Researcher: The target is the chemotaxis protein CheX from Desulfosarcina: MDKNLLLEAMKASISEVLETMFFMPVDFGPTDEKSAESIATINPVAARLEFSGSEKGCFHLQVPEALARNISADFMGIDPTRLTRDDVTGTVNEMINMLAGNTLSHYDPTVAFDLSVPEKVPAEKQPPERTGASAMVRLHIQTLDNRMLLAVTFRE

The starting design is a helical minibinder: RRPRERRRREIYPIFKRLSDKQLERLEEFFEKILDAFLAAAEDDDDDDASEHDRRFRERLEMFFEVYDEFRAEQQ

The two are predicted to dock like this:
Amino acid sequence: MDKNLLLEAMKASISEVLETMFFMPVDFGPTDEKSAESIATINPVAARLEFSGSEKGCFHLQVPEALARNISADFMGIDPTRLTRDDVTGTVNEMINMLAGNTLSHYDPTVAFDLSVPEKVPAEKQPPERTGASAMVRLHIQTLDNRMLLAVTFRE
Amino acid sequence: RRPRERRRREIYPIFKRLSDKQLERLEEFFEKILDAFLAAAEDDDDDDASEHDRRFRERLEMFFEVYDEFRAEQQ
Repeated sequence: MDKNLLLEAMKASISEVLETMFFMPVDFGPTDEKSAESIATINPVAARLEFSGSEKGCFHLQVPEALARNISADFMGIDPTRLTRDDVTGTVNEMINMLAGNTLSHYDPTVAFDLSVPEKVPAEKQPPERTGASAMVRLHIQTLDNRMLLAVTFRE
Repeated sequence: RRPRERRRREIYPIFKRLSDKQLERLEEFFEKILDAFLAAAEDDDDDDASEHDRRFRERLEMFFEVYDEFRAEQQ
């Protein structure tokens, strides 16, 4: 795993998907562990997605609840008063689906990875996979008035 | 640059980088949204819903337009 190449692939994927599909301009903050711990003490809407192929691992997406609701209402065209929890989790699941596919393609365009169905994750299971030989790359995504996290863990 | 051409240049690579299964799931998700939108629009007599509906319709049109072009080129 080439960490710098992966970070650049993540940035490219995030910018393309969020700006194009969700009309969300973003910037990237420093990769620090204090920000990740701050997200863990909030109760965000979280999803994970596993991949396999020449390498295997997992994507993790964490979106603060207020931001996730705003994205979902706008993306699905649903009145915020009628928005359900399943609408919000469905939206976050589609976000991680597009981000994972685009990140892996940017990272290694010569390999077709197999990606799982996105799954929601309870916030108390964060950070999810720091046991054993796993390596994690975290990228904080700054929006206009909020922040979300995309992380990638590789496994052997 | 024309907005349509800029959108095509930015969106098309996103679809190209997804697997057929991912594209199928995304299409199904948007079809559910479209069906719900059309059902709700039948009851909408109020002007203040029109701006929200216009933005939403533009997003759906963008998705299906680029998606159809992508699929046509695969044949």

Where does it sit?

Modeller: Its first, second and fourth helices cover a mostly helical face of CheX, where hydrophobic Met21, Phe75, Met76 and Met98 lie among acidic Glu16, Asp74 and Glu94. All structures and binding outcomes here are computed, not measured. The starting design is our first template.

Researcher: Give me a call on tryptophan in place of Ile33, asparagine in place of Arg55 and phenylalanine in place of Met62: keep, cut or indifferent?

Modeller: Cut; predicted binding worsens. In the template, Ile33 rests on CheX's Met76, Arg55 pairs with its Asp74, and Met62 grazes its Phe23. Added bulk or lost charge could hurt, but the variant has no reliable pose to inspect.

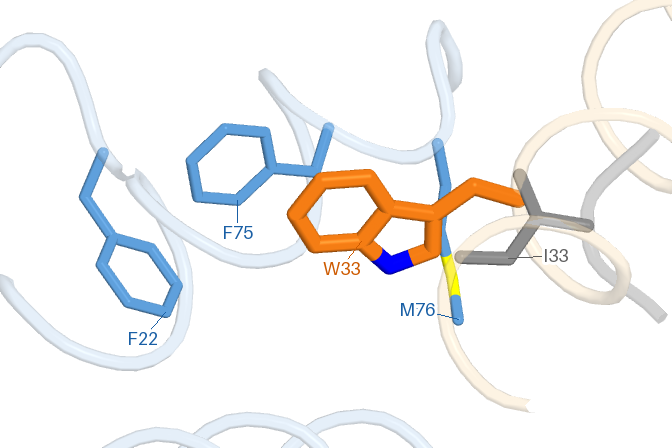
Tryptophan in place of Ile33 near target Phe75 and Met76, with old side chains gray, new ones orange and target residues blue. Throughout, dashed lines are the polar contacts of just the one model drawn; the text counts only contacts that most of the models share.

Researcher: Do phenylalanine in place of Ile14, asparagine in place of Arg17 and methionine in place of Leu26 make the binder less effective?

Modeller: No; it is predicted to be about equally effective, so the template stays. Ile14 packs around target Val17, Arg17 forms a salt bridge with target Glu16, and Leu26 meets target Met98. Their replacements cannot be placed confidently, so this says little about tolerance.

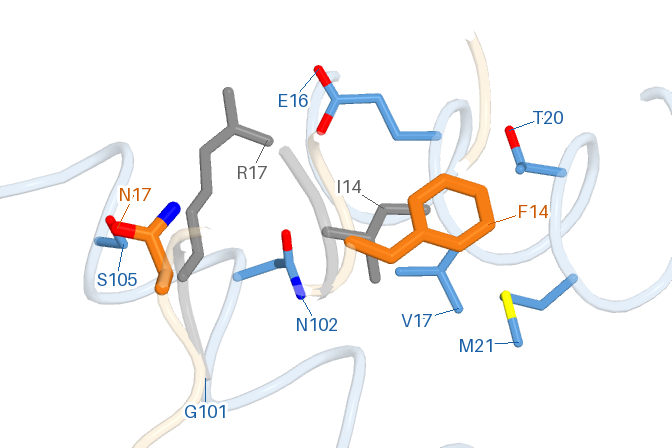
Phenylalanine in place of Ile14 and asparagine in place of Arg17, laid onto the template's pose near target Glu16, Val17 and Asn102.

Researcher: Claim: valine in place of Ile14 gives a better binder. Agree or disagree?

Modeller: Disagree; the prediction is about equal, and we pass it over. Valine keeps the branched, hydrophobic character that suits target Val17 and Met21, though its own contacts are uncertain.

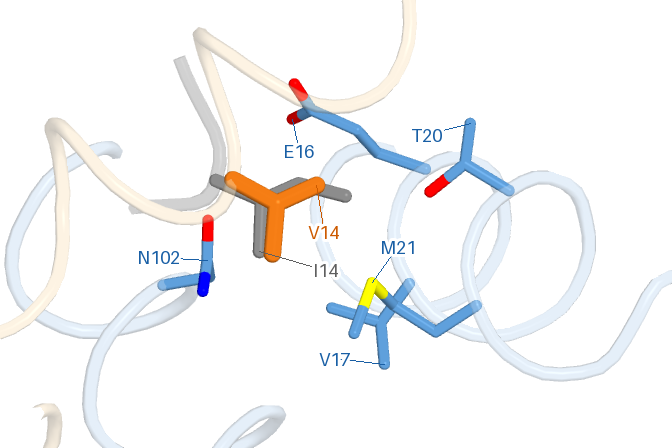
Valine in place of Ile14 beside target Val17, Thr20 and Met21.

Researcher: If the template acquires histidine in place of Leu18, which way does binding move?

Modeller: Downward, the prediction suggests. This loop leucine lies against target Met98. A polar ring may suit that greasy neighbor less well, but no trustworthy pose shows it.

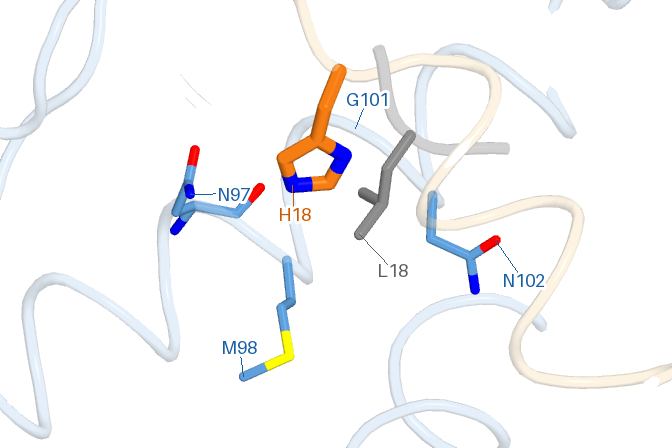
Histidine in place of Leu18 near target Met98 and Gly101.

Researcher: Predict the consequence of leucine in place of Ile11, with glutamate in place of both Arg59 and Met62.

Modeller: Probably weaker engagement, by the prediction. Ile11 covers target Thr20 and Met21, while Arg59 pairs with target Asp74. New negative charges could repel that aspartate, although the variant's placement is unresolved.

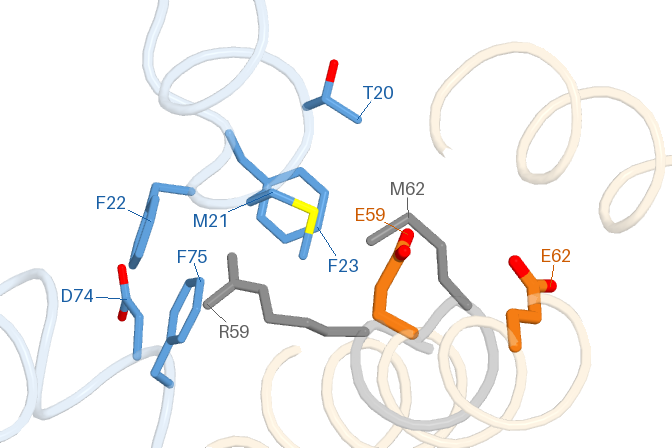
Glutamate in place of Arg59 and Met62 near target Phe23 and Asp74.

Researcher: Assess whether alanine in place of Leu26, with leucine in place of both Phe29 and Arg59, damages binding.

Modeller: It does; predicted binding suffers. The swaps shrink the side chains on target Met98 and Phe75 and remove a partner for its Asp74. With no dependable pose, the cause stays open.

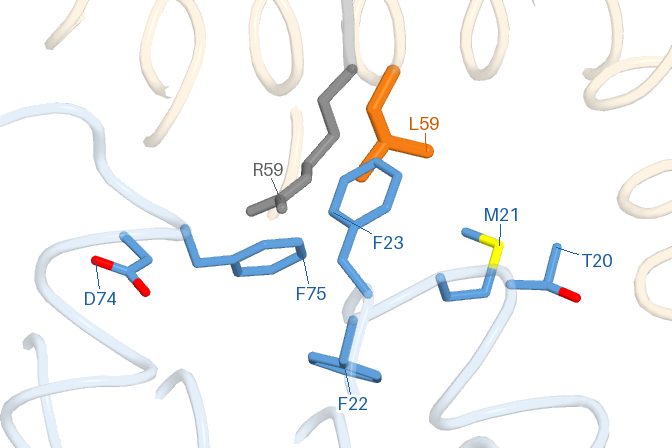
Leucine in place of Arg59 near target Phe23, Asp74 and Phe75.

Researcher: Tyrosine in place of Lys32: keep, cut or indifferent?

Modeller: Keep; predicted binding improves, making this the template. The lysine, on the second helix, has no steady partner. Tyrosine packs on target Met76 and hydrogen-bonds to target Asp87. A ring with a polar tip seems to suit this mixed surface, even though binder Phe29 loses touch with Met76.

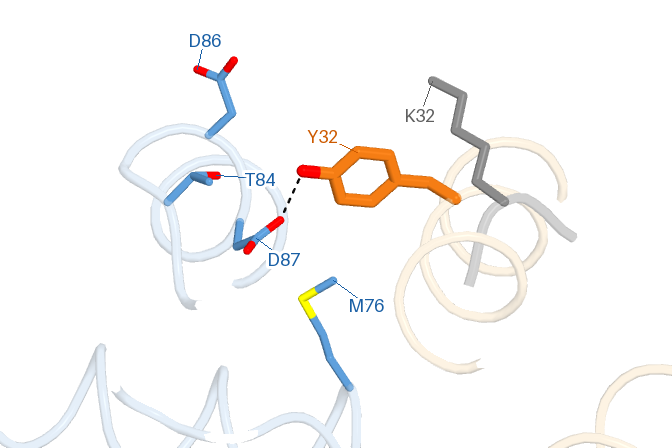
Tyrosine in place of Lys32 beside target Met76 and Asp87.

Researcher: Do arginine in place of Ala36, valine in place of Asp47 and tyrosine in place of Phe63 make it less effective?

Modeller: No, far more effective in the prediction, so all are carried forward. Ala36 hardly reaches CheX, whereas arginine lies along its Met76 and Ile78, pairs with Asp87 and hydrogen-bonds to the Arg82 backbone. Tyr63 retains the packing on target Met21 and adds a hydrogen bond to that residue's backbone. Position 47 stays out of contact. This design alone cannot apportion the credit.

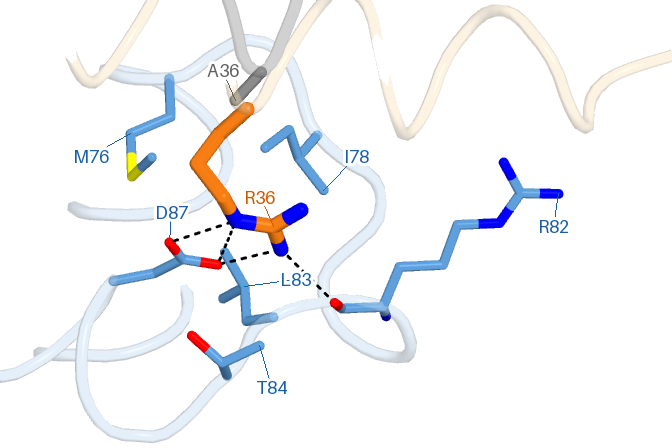
Arginine in place of Ala36 among target Met76, Ile78, Arg82 and Asp87.

Researcher: Claim: valine in place of Arg17, glutamine in place of Leu18 and tyrosine in place of Arg25 give a better binder.

Modeller: Disagree; it is predicted to bind far worse. Val17 loses the arginine's links to target Glu16 and Asn102, and Gln18 leaves target Met98. Tyr25 spreads from target Val117 onto Glu94, Asn97 and Pro118, apparently without compensating.

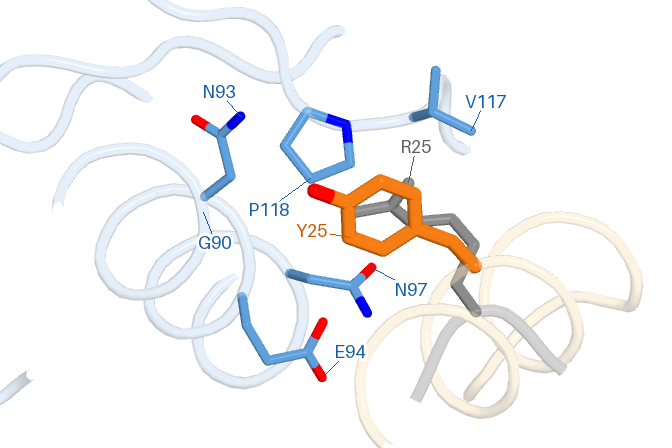
Tyrosine in place of Arg25 near target Glu94, Asn97, Val117 and Pro118.

Researcher: Suppose the template gains asparagine in place of Arg25, arginine in place of Phe37 and glutamine in place of Asp43. Where does binding go?

Modeller: Probably nowhere; the prediction is flat and the template stands. Asn25 only brushes target Val117, where arginine packed. Arg37 trades packing on target Gly77 for backbone hydrogen bonds there and at Met76. Position 43 remains marginal. Gains and losses may cancel.

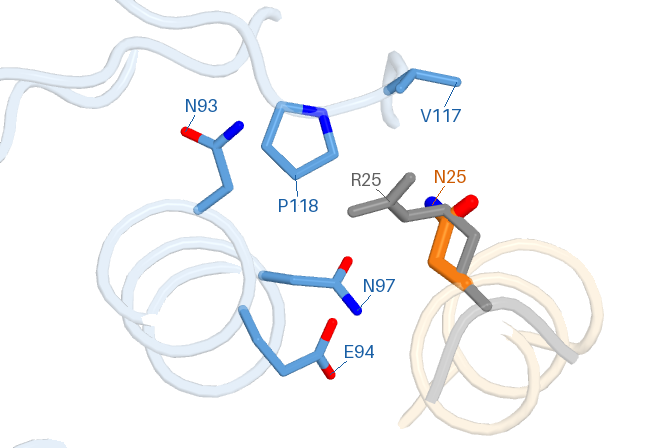
Asparagine in place of Arg25 near target Glu94, Asn97 and Val117.

Researcher: Predict the effect of glutamine in place of Arg36.

Modeller: Weaker engagement is expected. Glutamine keeps only the packing on target Ile78, losing the Asp87 salt bridge, the Arg82 backbone bond and the Met76 contact. This lone swap suggests that arginine's reach and charge matter here.

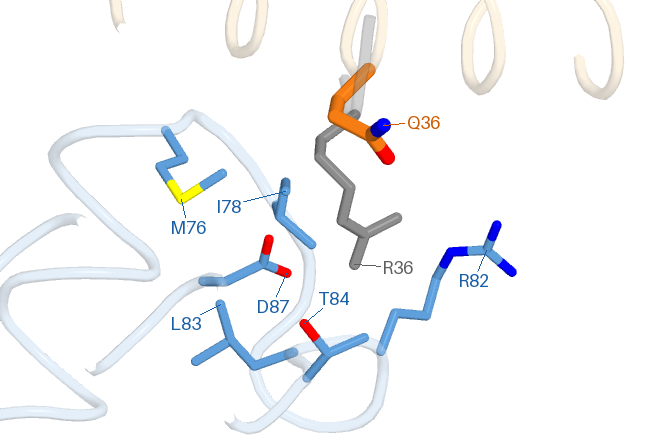
Glutamine in place of Arg36 near target Ile78, Arg82 and Asp87.

Researcher: Assess whether tryptophan in place of both Ile11 and Phe29, asparagine in place of Arg25 and glutamate in place of Arg59 damage binding.

Modeller: They do; modelled binding suffers. Trp11 still meets target Met21, but Trp29 loses target Phe75, Asn25 loses target Val117, and Glu59 forfeits the bridge to target Asp74. Binder Tyr63 also comes off Met21, so the damage may be shared.

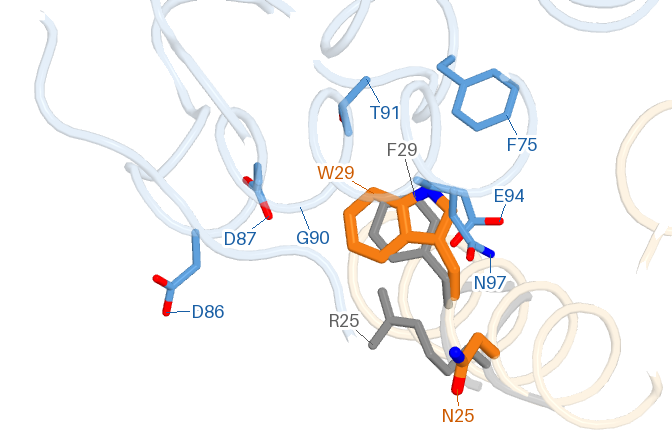
Tryptophan in place of Phe29 and asparagine in place of Arg25 near target Phe75, Thr91 and Glu94.

Researcher: Your call on leucine in place of Arg7, lysine in place of Phe56 and phenylalanine in place of Tyr63?

Modeller: Cut; predicted binding worsens. Leu7 loses the arginine's contact with target Phe23. Lys56 keeps target Gly77 but gives up Phe75 and Met76. Phe63 lacks the hydroxyl that bonds to CheX's Met21 backbone. Any of these could contribute.

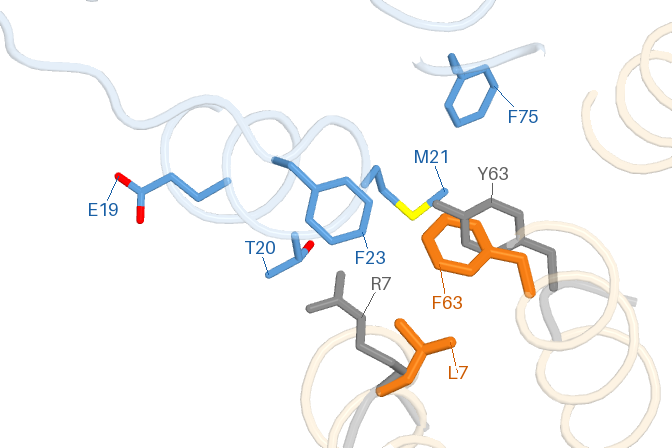
Phenylalanine in place of Tyr63 and leucine in place of Arg7 near target Met21 and Phe23.

Researcher: Do lysine in place of both Glu10 and Phe56, and glycine in place of Asp53, make it less effective?

Modeller: No, more effective as modelled; this becomes the template. Lys56 now lies against target Asp74 and Gly77, Lys10 loosens the contact with target Thr20, and position 53 has no steady partner either way. A more positive binder may suit this acidic face, but Lys56 also appears in the previous design, so it cannot simply take the credit.

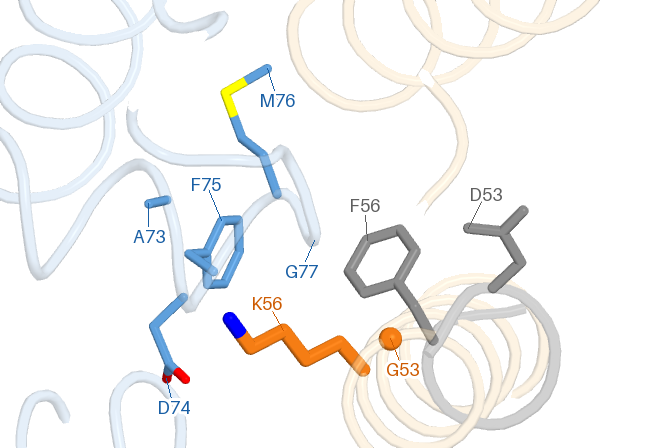
Lysine in place of Phe56 and glycine in place of Asp53 near target Asp74 and Gly77.

Researcher: Claim: tryptophan in place of Arg17 makes a better binder.

Modeller: Disagree; predicted binding is far worse. The ring still packs on target Asn102 and Ser105, but loses the Glu16 salt bridge and Asn102 hydrogen bond. Neighboring binder Leu18 also leaves target Met98. Bulk apparently cannot replace those polar links in this template.

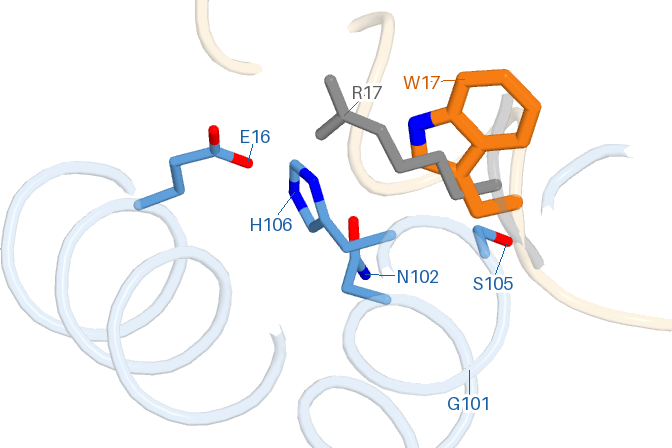
Tryptophan in place of Arg17 near target Glu16, Asn102 and Ser105.

Researcher: If the template takes glutamine in place of Ser19, histidine in place of Lys21, alanine in place of Ile33 and asparagine in place of Arg59, which way does binding move?

Modeller: Upward in the prediction, so all are kept. Gln19 reaches the backbone of target Phe113, where serine had no steady contact. His21 exchanges a salt bridge to target Asp114 for a hydrogen bond to the Leu115 backbone. Ala33 still packs on target Phe75 and Met76, while Asn59 keeps target Phe23 but releases Asp74. The new bonds to CheX's loop may help, though no swap is isolated.

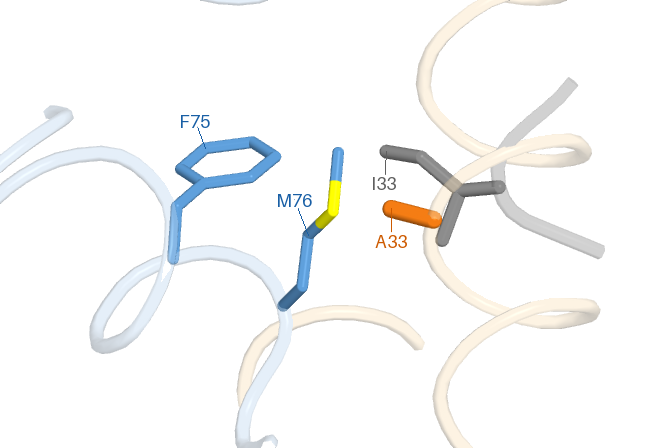
Alanine in place of Ile33 against target Phe75 and Met76.

Researcher: Which design is best overall?

Modeller: That one, with a confidently modelled interface and far better predicted binding than the start: RRPRERRRRKIYPIFKRLQDHQLERLEEFFEYALDRFLAAAEDDDDVDASEHGRRKRENLEMYFEVYDEFRAEQQ

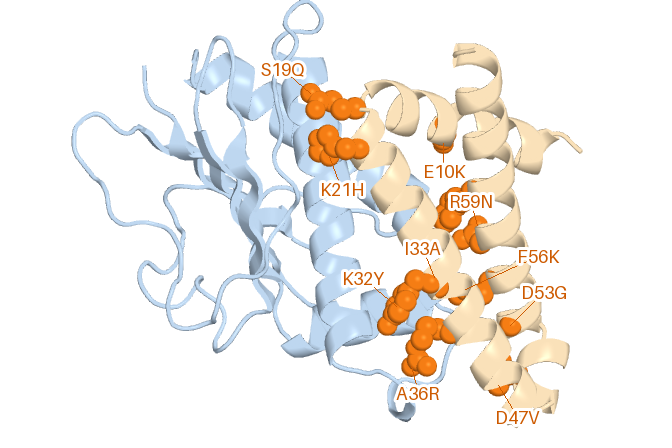
The final complex, with CheX pale blue, the binder pale orange and side chains that differ from the start as orange spheres.

Researcher: What does this target want from a binder?

Modeller: The predictions favor a hydrophobic center. Binder Ile11, Ile14 and Phe30 cover target Met21, Leu18 and Leu26 cover Met98, and Phe29 and little Ala33 meet Phe75 and Met76.

Around it, they favor long positive side chains facing CheX's acids. Single swaps support binder Arg17 at Glu16 and Arg36 at Asp87, while Arg25 at Glu94 and Lys56 at Asp74 are less certain. Tyrosine combines packing with hydrogen bonding at binder position 32 and, on less direct evidence, at 63.

They disfavor tryptophan at binder position 17, glutamine at 36 and polar residues at 18. Glutamate at 59 and tryptophan at 29 or 33 also look best avoided, though each appears only alongside other swaps.